User: A phenylalanine sits in a loop of my target, a DUF5655 domain-containing protein from Candidatus Marsarchaeota group 2. How does this 63-residue minibinder meet it?

Target: MSSVFDRLSEDKKRVLSELRAQIMQLDSEIIEQVRPHRIVYSKNFLMMDFAEITLKGNAIQVTPISREANKTETVLVNDPESIQRAIDVVRAALKRLTD

Starting binder: SKTPKEQALDLMAAHPGEVRAVVEERTKGVKSGKEREERSLEVLERQFELAVAAVEKKNAAAQ

A model of the two together, with the target as the first chain:
């Protein structure tokens, strides 16, 4: 079916597409799964989920998935600079899995 | 030939210690034995879902 992301404006869809592409470039084994309300990233069944993309209203949010849920840091993404910040956060989350 | 689900089961079966370690990590701090079992099944189901996705990705890349 569709997801909440299908209703984004064309400008935000373009930003989301670039963000998704850069996340997938971090590691060849990353699995992306689009769910109705979020996009979930995992490395494999041994590392499990490490990051997600959600919407807060019309704002694109990137959140690392933490075992300590009350310490999760969220990045709002709307331009190339914020994409880079989100990628830094996701890369750090991925690295914590491999450590 | 094996289905993606059968291949995913084989993949998980090849890593039994690692599968168990993930379940233990994701259920630490759960104090009720019943709740821990329920959460463990949820983790295993998620691992299986990810294993199927990995198999499907690999199969698509091989075409």
């Amino acid at each position: 079916m569709s997801s909440v992301f299908d209703r984004l404006s064309e400008d935000k869809k373009r930003v989301l597409s670039e963000l998704r592409a850069q996340i997938m470039q971090l590691d060849s084994e990353i699995i992306e799964q689009v769910r109705p309300h979020r996009i979930v990233y995992s490395k494999n069944f041994l590392m499990m989920d490490f990051a997600e993309i959600t919407l807060k209203g019309n704002a694109i949010q990137v959140t690392p998935i933490s075992r300590e849920a009350n310490k999760t840091e969220t990045v709002l993404v709307n331009d190339p600079e914020s994409i880079q910040r989100a990628i830094d956060v996701v890369r750090a989350a991925l690295k914590r899995l491999t450590d | 030939s094996k289905t993606p689900k059968e291949q995913a089961l084989d993949l998980m079966a090849a890593h039994p210690g690692e599968v168990r370690a993930v379940v233990e990590e994701r259920t630490k701090g759960v104090k009720s034995g019943k709740e821990r079992e329920e959460r463990s099944l949820e983790v295993l189901e998620r691992q299986f879902e990810l294993a199927v996705a990995a198999v499907e990705k690999k199969n698509a890349a091989a075409q």

Expert: Every structure and binding outcome here is computed, with nothing measured. That ring, target Phe45, touches the binder's Leu11 and Met12 in helix 1, His15 in a loop, Val19 in helix 2, and Gln47, Leu50 and Ala51 in helix 3. Helix 2 also meets target Leu46, while helix 3 reaches the target's strand residues Ile31, Gln33 and Arg35. This binder is the current lead, and each mutant is made from and compared with whichever design holds that place.

User: Is Leu50 to Phe with Ala54 to Asn likely to make the binder stickier?

Expert: No, it is predicted to be less sticky. Leu50 lies against target Ser42, Asn44, Phe45 and Met48, and Ala54 grazes target Ile31. The new ring may crowd the loop, but the mutant has no reliable placement to confirm this.

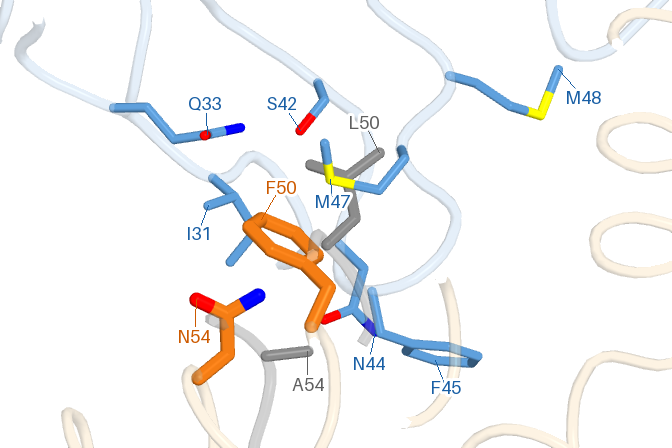
Leu50 to Phe and Ala54 to Asn, with old side chains gray, new ones orange, and target residues including Ile31 and Phe45 blue. Here and below, any dashes link polar atoms that lie close in one sampled model; only those that persist from model to model count as bonds in the text.

User: Does Leu50 to Arg with Ala53 to Ile favour or disfavour binding?

Expert: Neither, by prediction, so the current lead stays. Arg50 forms a salt bridge with target Asp49 but approaches the target's like-charged Arg35. Ile53 keeps target Ile31 and adds Gln33, while binder Arg26 loses a hydrogen bond. Gains and losses may cancel.

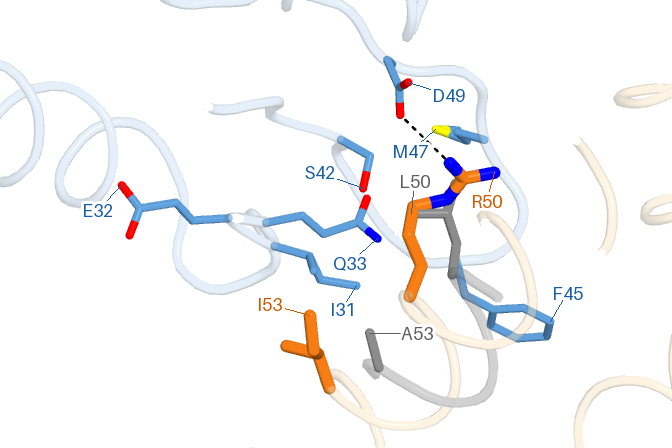
Leu50 to Arg and Ala53 to Ile near target Ile31, Gln33 and Asp49.

User: Would you expect Leu11 to Phe with Glu18 to Ile to loosen the binder's hold?

Expert: Yes, the modelled hold loosens. The original residues touch target Phe45 and Leu46, respectively. Both replacements are hydrophobic, like those partners, yet no dependable complex emerges.

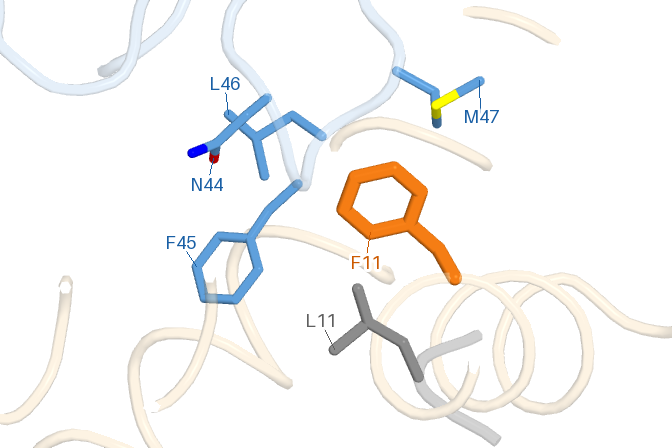
Leu11 to Phe beside target Phe45 and Leu46.

User: Rate Leu11 to His with Val19 to Phe for affinity.

Expert: Negative, the prediction says. Both original side chains rest on target Phe45, and the mutant's contacts are uncertain. Histidine's polarity or phenylalanine's bulk could disturb that packing.

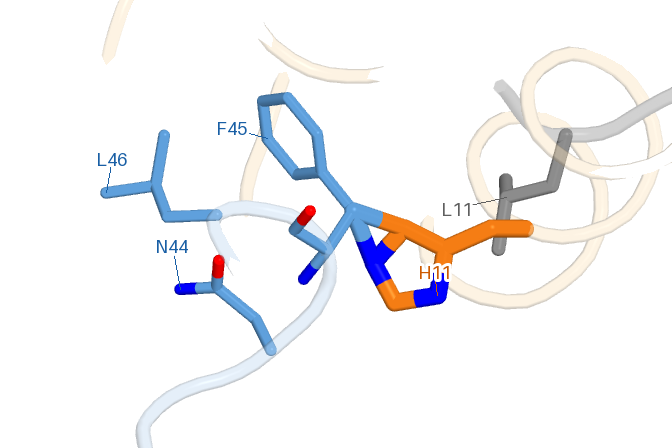
Leu11 to His beside target Asn44, Phe45 and Leu46.

User: Is binding preserved, improved or reduced following Arg26 to Phe with Ala51 to Val?

Expert: Roughly preserved, as computed, but in a different orientation, and neither substitution is kept. Arg26 hydrogen-bonds to the backbone of target Met47, whereas Phe26 meets target Met1, Arg35 and Pro36. Binder position 51 leaves target Phe45 and only brushes Leu46.

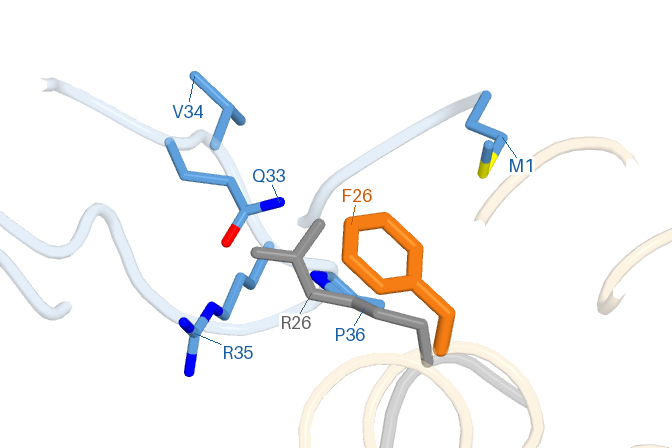
Arg26 to Phe near target Met1, Arg35 and Pro36, with the old binder overlaid on the new pose.

User: Is Arg39 to Ala with Ala53 to Leu likely to make it stickier?

Expert: Yes, it is predicted to be far stickier, and becomes the current lead. Ala53 touches only target Ile31, while leucine spans Ile31 and Gln33. Binder position 39, also in helix 3, makes no lasting contact either way. Elsewhere, the binder's Val43 gains target Met47, its Ala54 settles on target Ile31, and its Glu49 hydrogen-bonds to target Gln33. Better coverage of the strand plausibly helps, though either substitution could contribute.

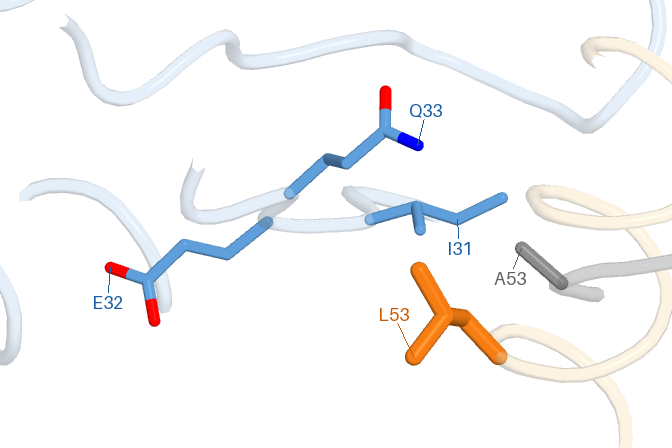
Ala53 to Leu against target Ile31, Glu32 and Gln33.

User: Comment on whether Leu53 to Val with Ala54 to Arg favours binding.

Expert: It strongly disfavours predicted binding. Both positions cover target Ile31 in the current lead, and the mutant cannot be placed reliably. Valine may fall short, or arginine may crowd this hydrophobic spot.

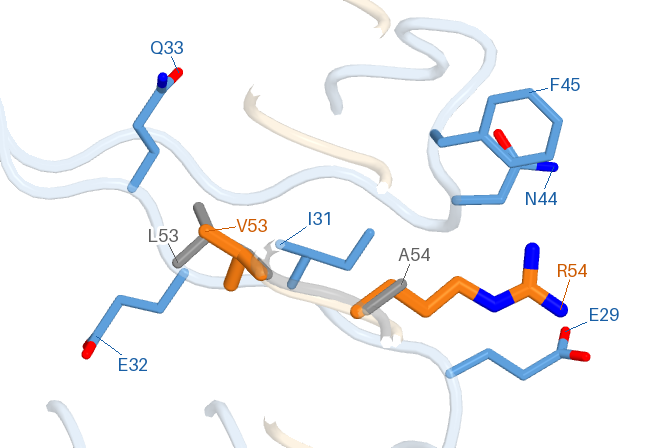
Leu53 to Val and Ala54 to Arg, overlaid on the earlier pose near target Ile31 and Gln33.

User: Would Leu11 to Ile with Val43 to Met loosen the hold?

Expert: Yes, it is expected to loosen greatly. Leu11 touches target Phe45 and Val43 touches target Met47, while the mutant's arrangement is unresolved. Both substitutions stay hydrophobic, suggesting that shape matters.

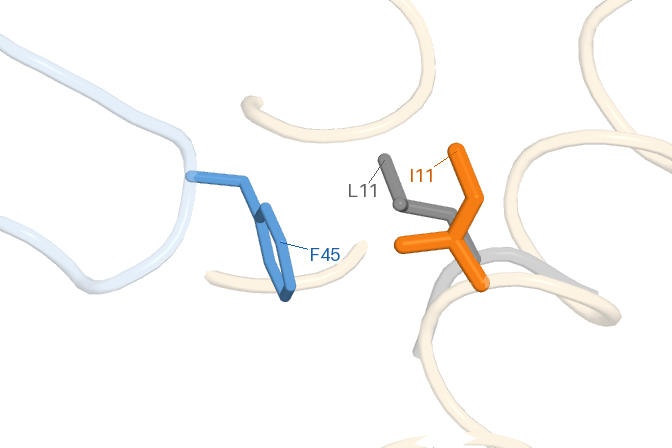
Leu11 to Ile beside target Phe45.

User: Rate Val43 to Ile with Leu50 to Phe as positive, negative or null.

Expert: Strongly negative for predicted affinity, with no trustworthy complex. In the current lead, Val43 meets target Met47, and Leu50 nestles among target Ile31, Gln33, Phe45 and Met47. A second setback involving Phe50 casts suspicion on that ring without isolating it.

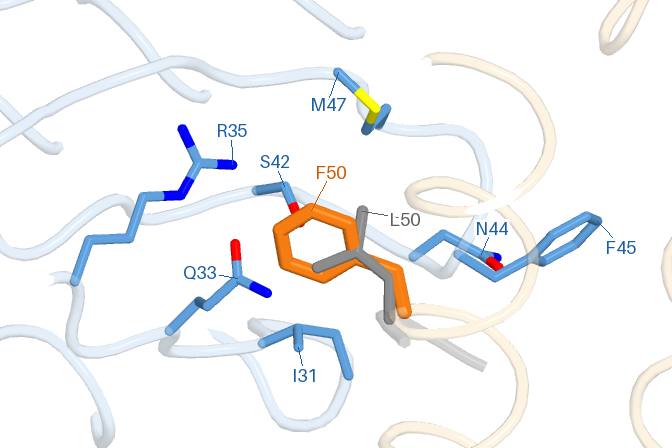
Leu50 to Phe among target Ile31, Gln33, Phe45 and Met47.

User: Is binding preserved following Leu11 to Asn with Ala51 to Pro?

Expert: No, computed binding is greatly reduced. Both original residues touch target Phe45, and the new contacts are unclear. Asparagine offers less hydrophobic surface, and proline may distort helix 3.

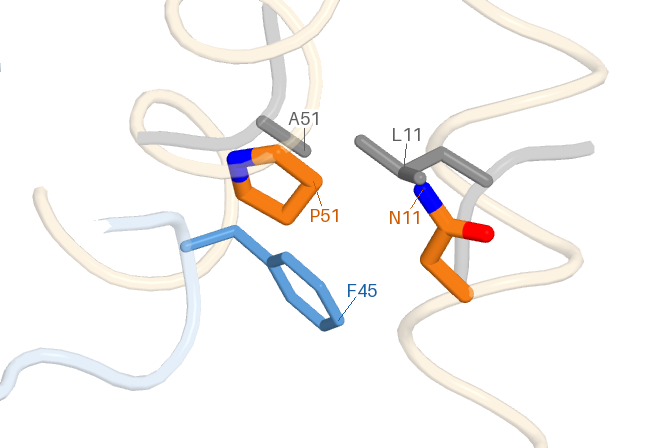
Leu11 to Asn and Ala51 to Pro around target Phe45.

User: Is His15 to Ile with Val43 to Phe likely to make the binder stickier?

Expert: No, it is modelled as far less sticky. Ile15 still touches target Phe45, and Phe43 still touches target Met47, so the contacts do not explain the drop.

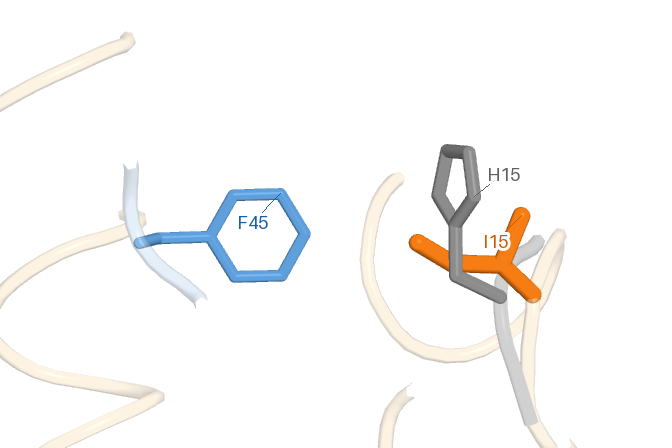
His15 to Ile beside target Phe45.

User: Does Met12 to Arg with Ala51 to Ile favour binding?

Expert: It is predicted to disfavour it heavily. Both positions border target Phe45 beforehand, and no convincing fit appears afterwards. Added charge or bulk beside the ring may be responsible.

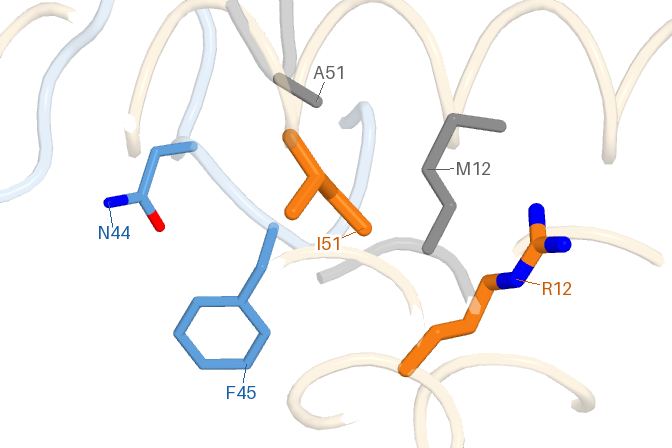
Met12 to Arg and Ala51 to Ile near target Asn44 and Phe45.

User: Would you expect Arg46 to Tyr with Lys57 to Tyr to loosen the hold?

Expert: Yes, the predicted hold loosens sharply, leaving the placement uncertain. In helix 3, Arg46 hydrogen-bonds to target Gln33 and Ser42 and pairs with Asp49. Lys57 bonds to the target backbone at Ser28 and Ile30. Uncharged tyrosines probably cannot reproduce these links.

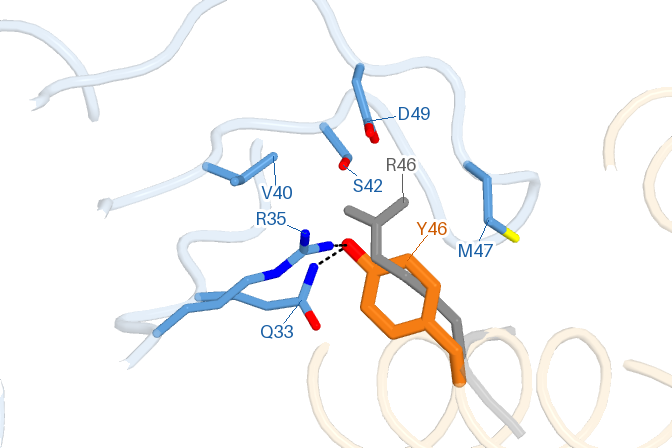
Arg46 to Tyr near target Gln33, Ser42 and Asp49.

User: How would you rate Val22 to Met with Arg46 to Leu?

Expert: Very negative for computed affinity, with no settled arrangement. Val22, in helix 2, rests on target Leu46 and Met47, where methionine may be too long. Leucine cannot supply the hydrogen bonds or salt bridge of binder Arg46.

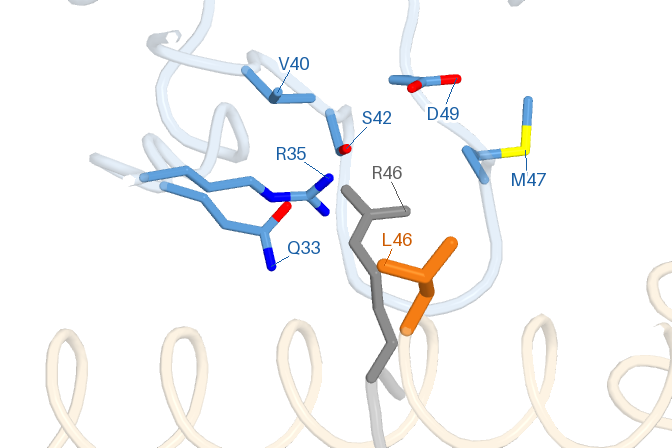
Arg46 to Leu near target Gln33, Arg35 and Asp49.

User: Is binding preserved, improved or reduced following Val43 to Ile with Gln47 to Ile?

Expert: Greatly improved, by prediction, making this the current lead. Both positions keep touching target Met47, and Ile47 adds target Phe45, although binder Leu50 loses target Ile31. Replacing a polar amide with hydrocarbon plausibly suits this greasy loop. Ile43 also appears in the much weaker mutant with Phe50, so it guarantees nothing, and neither substitution is isolated.

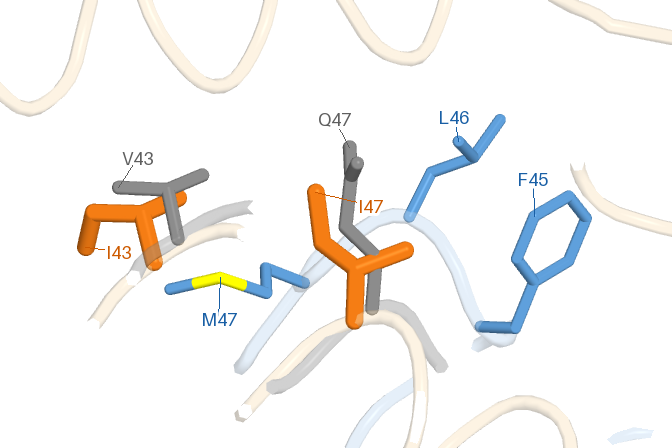
Val43 to Ile and Gln47 to Ile against target Phe45, Leu46 and Met47.

User: Is Glu18 to Tyr with Leu53 to Lys likely to make it stickier?

Expert: No, it is expected to be far less sticky. Glu18 leans on target Leu46, and Leu53 covers target Ile31 and Gln33. Lysine's charge may suit that patch poorly, but the mutant's contacts cannot be read reliably.

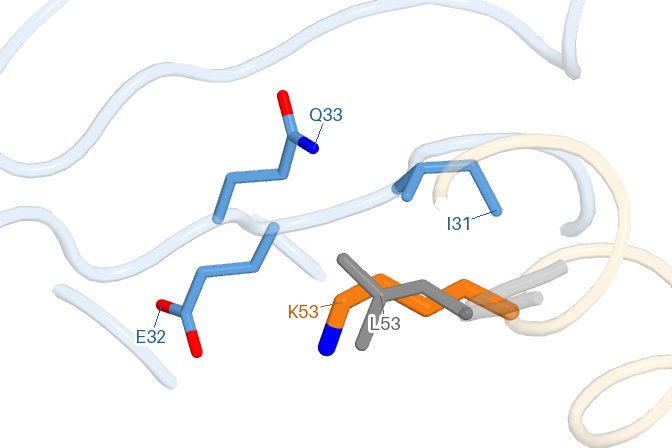
Leu53 to Lys beside target Ile31, Glu32 and Gln33.

User: Which design comes out best overall?

Expert: The one carrying Arg39 to Ala, Val43 to Ile, Gln47 to Ile and Ala53 to Leu. It is predicted to bind far better than the start, with a confidently modelled interface.

Final binder: SKTPKEQALDLMAAHPGEVRAVVEERTKGVKSGKEREEASLEILERIFELAVLAVEKKNAAAQ

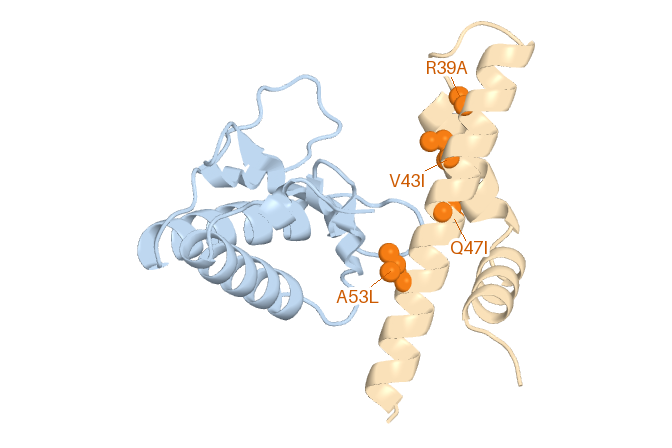
The final complex, with the target pale blue, the binder pale orange, and side chains differing from the start as orange spheres.

User: What does this target want from a binder?

Expert: The predictions favour well-fitted hydrophobic cover for the target's Phe45 and Met47, supplied by binder Leu11, Val22, Ile43, Ile47, Leu50 and a small Ala51. Over target Ile31, they favour binder Leu53 and Ala54. They also favour keeping the binder's polar links: Arg46 to target Gln33, Ser42 and Asp49, Glu49 to target Gln33 and Arg35, and Arg26 and Lys57 to the target backbone.

They discourage aromatic rings at binder positions 43 and 50, positive charge at 53 or 54, proline in helix 3, and replacing Leu11 or Arg46. Because the substitutions come in pairs, each single-position preference remains an inference.